The target was thioredoxin from Flavobacteriaceae.

Target sequence: MFYSKYLAFLLFCFLLSAQSIPSLNYTEIKPLLNQKGDKIYVVNFWATWCAPCIKELPYFESLNQRKDVEVLLVSLDFPKHKQSRLLPFVDKNKLQSKIVHLDDKDENYWINDIDPNWSGALPATLIFTKKQRGFYEQSFTASKLDKILKLFKP

Starting minibinder: MRRKVPAFNYRAIREYMRELAEAVAGADEGRRKELIAYAYSQFRIAGMDDELFELILEDEGLDEFVPFVEELRRARRA

The two are predicted to dock like this:
């Protein structure tokens, strides 16, 4: 019941936002971090102003080829510059993953709630299934990301 | 404003910039620019995006200092 409300909202935004990205607070994002499908969920926290985040985006984008993986890119771009930086970046780079923009000023709360060991550094990646969860405050190469994903079973 | 800014740490950047905005609000005109210039130098030392500091100034309501920071950036490149 709780998840169906958020699922319907997300499907609606997806259908409408072929050209836009929803800005969501943490209460709205949190269900996306707790999905229960038969997939490996890969949630990448990034921003257009984070050079190491940008460098690794192609590795996450390539995961869209896998039917057993679902990628979510969570942008921490500043709200005032969503239109001037985030949206043009996504369009110019033809990003295909699902993207949401996290707009919540209580970063001390949501950083700790996502993972108590997260310092708040970018890039950071949450990987989870029904039975497994890992949080990775690090940059990836394609090889390293592939190795870590092999630890997860949908 | 003495502490360093860790590169690409979202929590630390937001905290630092809120502290900067509070300090600027309480300072006279000359001191405000000094605070802004020092903060800008800390972002550069941390190796962050050339324009990131300007973006955060705008997000924190410190837009009036963006031309000043652009002058500092241009002077560095010359």

Nothing here was measured: both the structures and the effects on binding were computed predictions.

The first binder variant, Ile13Pro with Glu51Arg, was predicted to lower affinity sharply relative to the starting design. Ile13, in helix 1, had rested against target Trp49, while Glu51, in helix 3, had only grazed target Arg85. The variant could not be placed reliably on the target. Proline lacks the amide hydrogen that a helix needs, making it the likelier culprit, though the substitutions were not separated. The starting design remained the incumbent.

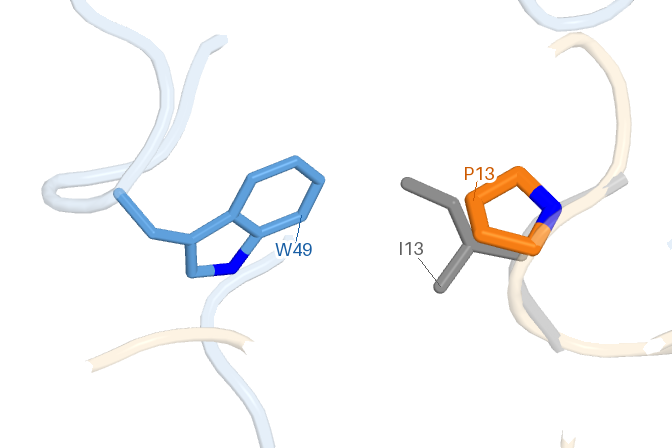
Ile13Pro near target Trp49, with the variant overlaid on the earlier pose, the old side chain in gray, the new one in orange and the target residue in blue. Each close-up shows one of several predicted models, with close polar atoms joined by dashes; the text counts only contacts that most of the models share.

The short version for Arg11Lys with Arg14Trp, both in helix 1: likely much worse binding. Arg11 had hydrogen bonded to target Asn108, Asn112 and the Trp118 backbone, and lysine kept only the bond to Asn108. Trp14 still met target Phe78 but gave up Glu107, and binder Asp59 lost its contact with Phe78. Lysine probably could not replace arginine's branched array of donors, although either substitution may have contributed.

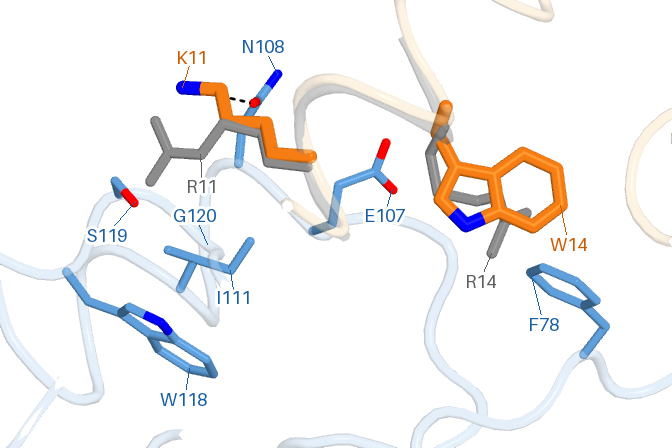
Arg11Lys and Arg14Trp among target Phe78, Glu107, Asn108, Ile111 and Trp118.

For the binder carrying Phe8Glu and Ile56Ala, modelled association was on par with the incumbent. Phe8, in the loop before helix 1, had covered target Trp49, Cys50 and Pro52. Glutamate retained only Pro52 and the main-chain hydrogen bond to target Leu122. In helix 3, Ala56 still reached target Phe78. Either the ring was dispensable or the two substitutions offset each other, and neither was kept.

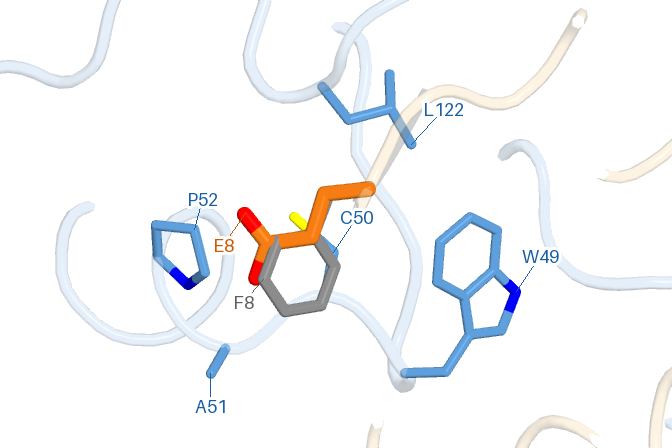
Phe8Glu beside target Trp49, Cys50, Pro52 and Leu122.

Next came the binder carrying Phe8Leu and Asp49Leu, which underperformed the incumbent in predicted binding. Leu8 held on to target Pro52 and Leu122 but let go of Trp49 and Cys50. Binder position 49, in a loop, only skimmed the target before and after. Binder Ile13 also came off target Trp49, so thinner coverage of that ring may have mattered.

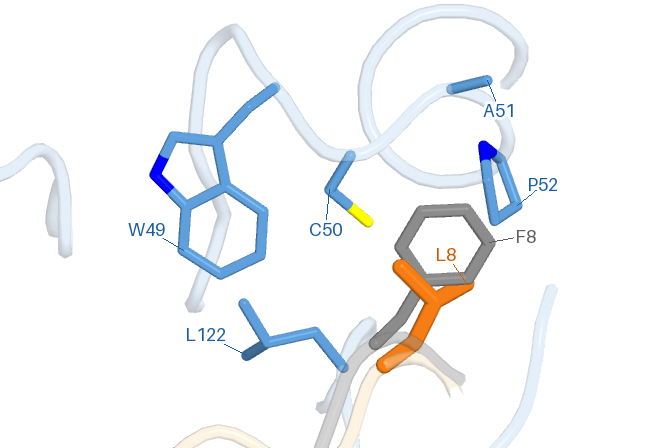
Phe8Leu with target Trp49, Cys50, Pro52 and Leu122.

According to the prediction, the Glu58Asp variant bound about as well as the incumbent. This helix 3 residue kept its hydrogen bonds with target Lys80 and His81, and the shorter acid traded packing against His81 for a salt bridge to Lys80. The exchange appeared roughly even, and Glu58 stayed.

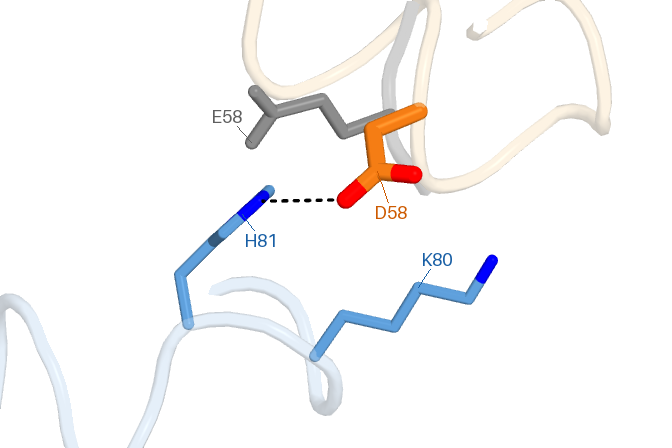
Glu58Asp next to target Lys80 and His81.

Variant Phe8Lys was classed by the prediction as strongly affinity-lowering. Where phenylalanine had lain across target Trp49, Cys50 and Pro52, lysine gave no dependable bound arrangement to inspect. A positive charge may suit this largely nonpolar patch poorly. Loss of the ring alone seemed an insufficient reason, since glutamate had been tolerated, albeit alongside another substitution.

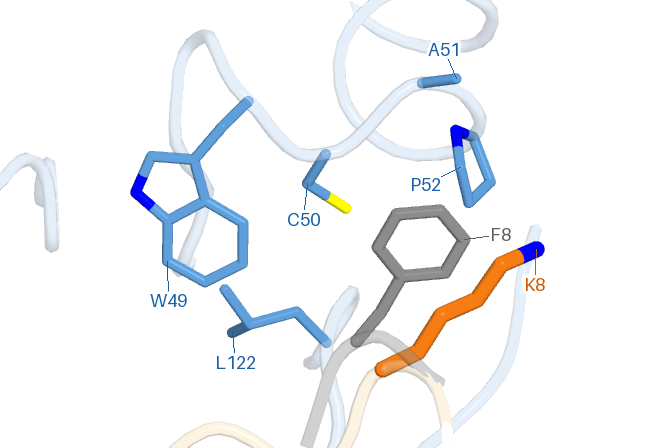
Phe8Lys and target Trp49, Cys50, Pro52 and Leu122.

In brief, Arg11Met with Ile56Val was expected to bind worse. Methionine preserved the packing against target Asn108 and Ile111 but made none of arginine's hydrogen bonds. Val56 still touched target Phe78, and binder Arg14 gained a salt bridge to target Glu107. As with lysine at position 11, the missing hydrogen bonds offered the most plausible explanation.

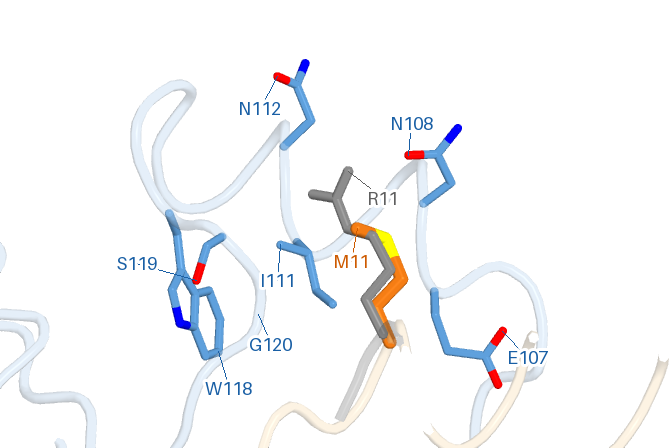
Arg11Met among target Asn108, Ile111, Asn112 and Trp118.

With Asp59Gln, computed association with the target was favored over the incumbent. Aspartate, in helix 3, had simply leaned on target Phe78. Glutamine kept that contact and added a hydrogen bond to the backbone of target Lys80, plausibly because it is longer and has a donor that aspartate lacks. Nearby packing shifted too: binder Met17 and Leu55 picked up target Phe78 as binder Arg14 left it, and Leu55 also reached target Trp49. This variant became the incumbent.

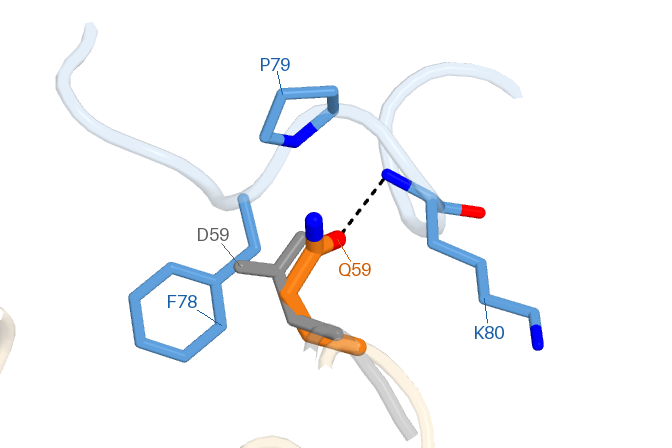
Asp59Gln beside target Phe78, Pro79 and Lys80.

The binder carrying Asn9Met fell far short of the new incumbent in modelled binding. Asn9, just ahead of helix 1, had hydrogen bonded to both the side chain and backbone of target Ser119 while fitting against Gly120 and Ala121. Methionine kept only the Ala121 contact. Binder Arg11 also lost its bond to target Trp118, and binder Ile13 slipped off target Trp49, suggesting that the small amide helped seat this whole segment.

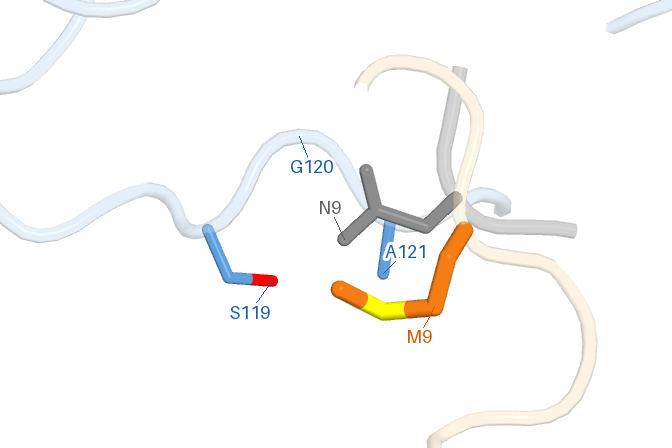
Asn9Met against target Ser119, Gly120 and Ala121.

The prediction had the variant with Phe8Tyr and Gln59Asp binding worse than the incumbent. Tyrosine reproduced the contacts of phenylalanine, whereas the return to aspartate removed the hydrogen bond to the target Lys80 backbone. A salt bridge from binder Asp63 to that lysine disappeared as well. The reversion probably explained the decline, given how glutamine had fared alone.

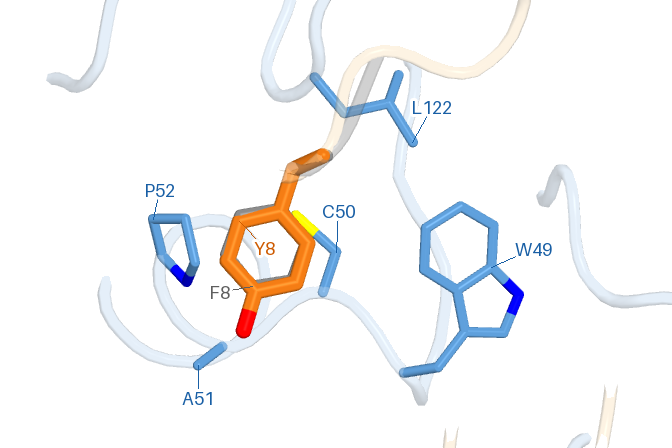
Phe8Tyr alongside target Trp49, Cys50, Pro52 and Leu122.

Variant Pro6Ser was predicted to preserve affinity. Proline, in the binder's opening loop, had made no lasting contact, and serine merely brushed target Ala121 and Leu122. So marginal a touch apparently added little, and the incumbent stood.

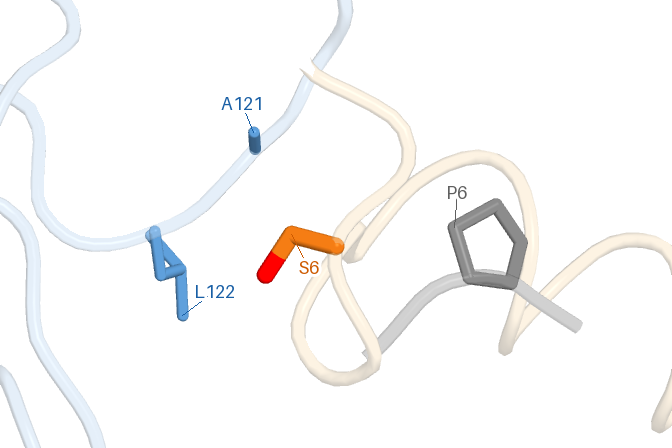
Pro6Ser near target Ala121 and Leu122, with the old binder overlaid on the new pose.

The short version for Glu54Ile: likely no change in computed binding. Although helix 3 formed part of the interface, neither side chain at this position engaged the target consistently, so the added hydrophobic surface had no partner. It was not carried forward.

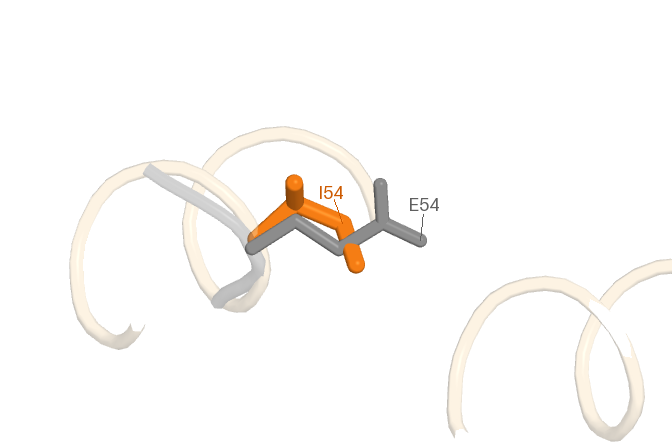
Glu54Ile, with no target residue near enough to draw.

For the binder carrying Asn9Ser and Asp63Phe, predicted association was heavily disfavored relative to the incumbent. Serine, though polar, lost the hydrogen bonds to target Ser119 and hardly reached that loop. In helix 4, Phe63 gave up the salt bridge to target Lys80 and found nothing in its place, while binder Glu58 also lost its bond to that lysine. Both sites could have contributed, but the result fitted a need for asparagine's particular reach and amide group.

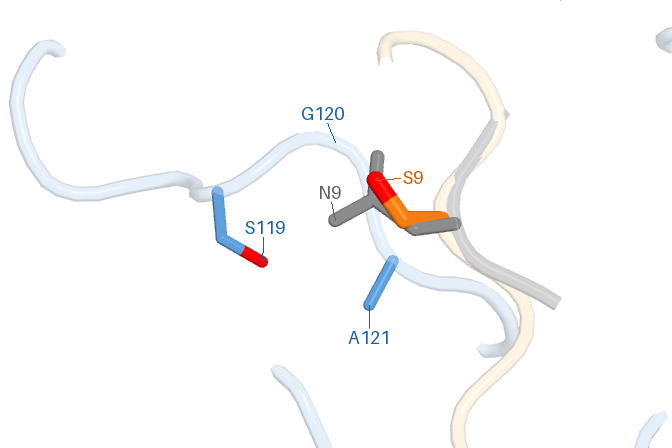
Asn9Ser by target Ser119, Gly120 and Ala121.

Next came the binder carrying Glu15Arg and Ile56Ala, which outperformed the incumbent in modelled binding. Position 15, in helix 1, had no persistent target contact in either form. Ala56 stayed against target Phe78, which gained binder Tyr10 and Arg14 as partners and lost binder Met17. The smaller side chain may have let the helices settle differently around that ring, or the charge reversal may have acted indirectly. The contacts did not decide the matter, and Ile56Ala had brought no net gain when paired with Phe8Glu. Both substitutions passed into the new incumbent.

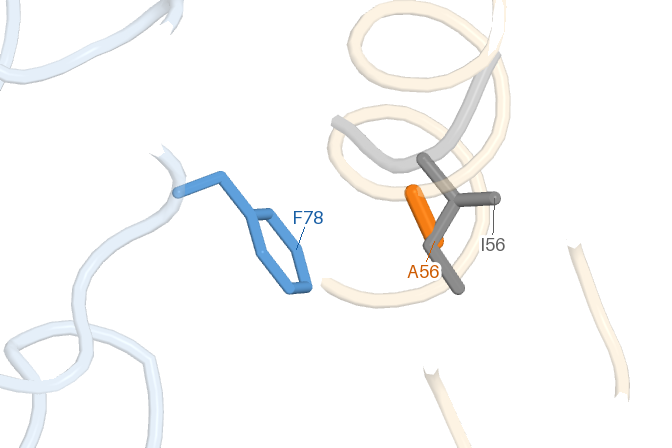
Ile56Ala next to target Phe78.

According to the prediction, the variant with Phe8Asn and Leu52Ala bound worse than this incumbent. Asn8 kept target Cys50, Pro52 and the main-chain bond to Leu122, but not Trp49. Leu52, in helix 3, had spanned target Trp49 and Phe78, whereas alanine only grazed the former. Binder Met48 came into contact with that tryptophan, apparently without making up for the lost packing.

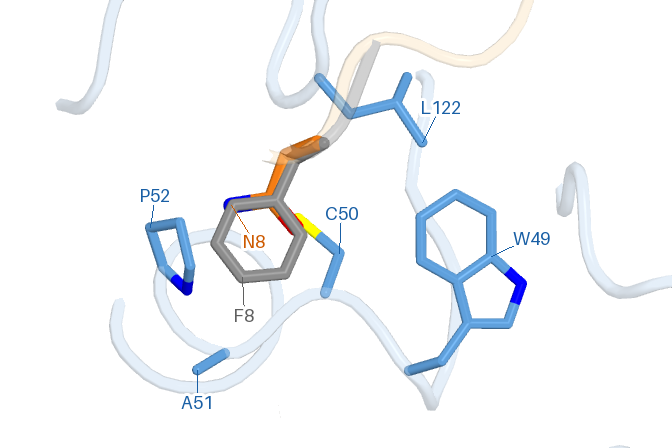
Phe8Asn with target Trp49, Cys50, Pro52 and Leu122.

The variant combining Arg32Lys and Gly61Asp was computed to be affinity-preserving. Position 32, in helix 2, made no regular contact either way. Asp61, in a loop, formed a new salt bridge to target Lys80. That lysine already had binder Asp63 as a partner, which may be why another acid added little. The incumbent was unchanged.

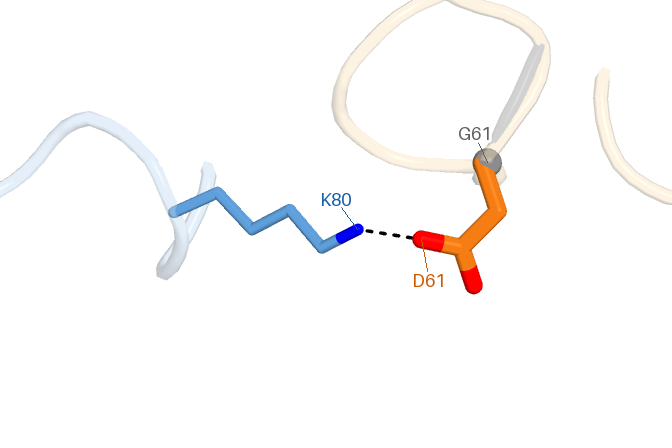
Gly61Asp beside target Lys80.

In short, Arg3Val with Phe8Asn was expected to leave binding about the same, and it was not adopted. Neither residue at loop position 3 held on to the target. Asn8 kept target Cys50 and the main-chain bond to Leu122 while losing Trp49 and Pro52. Tolerance of asparagine here suggested that Leu52Ala, alone or in combination, had driven the earlier decline.

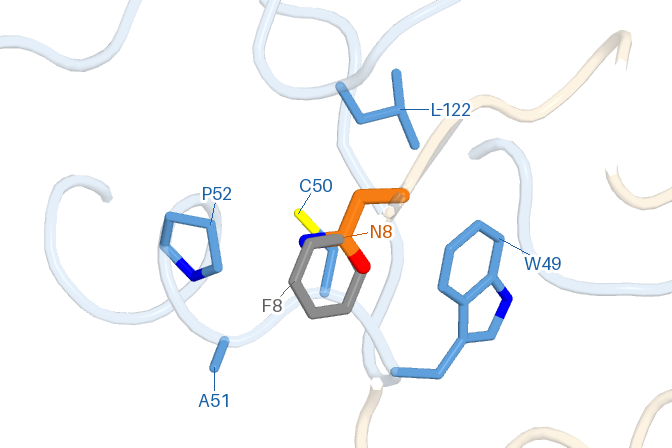
Phe8Asn near target Trp49, Cys50, Pro52 and Leu122.

The best design overall carried Glu15Arg, Ile56Ala and Asp59Gln. It was predicted to bind far better than the starting design, and its interface was modelled with confidence.

Final sequence: MRRKVPAFNYRAIRRYMRELAEAVAGADEGRRKELIAYAYSQFRIAGMDDELFELALEQEGLDEFVPFVEELRRARRA

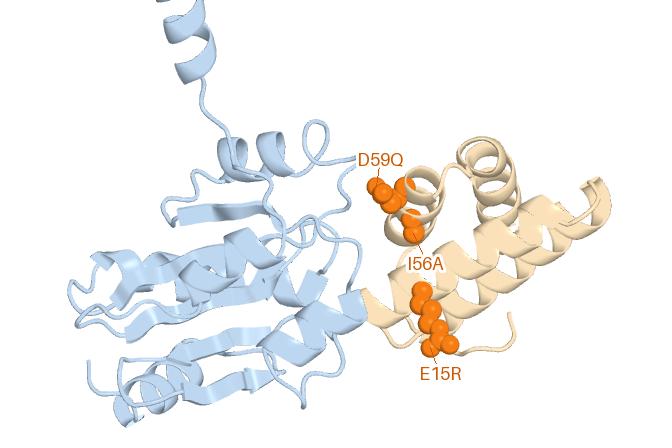
The whole final complex, with the target in pale blue, the binder in pale orange and the side chains changed by Glu15Arg, Ile56Ala and Asp59Gln as orange spheres.

Taken together, the predictions favored a precise polar anchor around the start of helix 1. That meant asparagine at binder position 9, bonding to target Ser119, and arginine at position 11, bonding to target Asn108, Asn112 and the Trp118 backbone. Every variant that replaced either fared worse, although Arg11 was never changed alone. Binder Tyr10, with its broad packing and main-chain bond to target Gly120, was never varied, and binder Arg14 and Arg18 finished in salt bridges with target Glu107.

The predictions also favored nonpolar cover for target Trp49 and Phe78, supplied by binder Ile13, Leu52 and Leu55, with alanine sufficient at position 56. At binder position 59 they preferred glutamine, able to bond to the target Lys80 backbone, over aspartate. Binder position 8 was more forgiving: phenylalanine was retained, but glutamate and asparagine each appeared in a variant that held level and kept the main-chain bond to target Leu122. The binder changes to avoid were lysine at position 8, loss of the hydrogen bonds at 9 and 11, and probably proline at 13 or a truncated side chain at 52. Extra salt bridges to target Lys80 brought no predicted gain.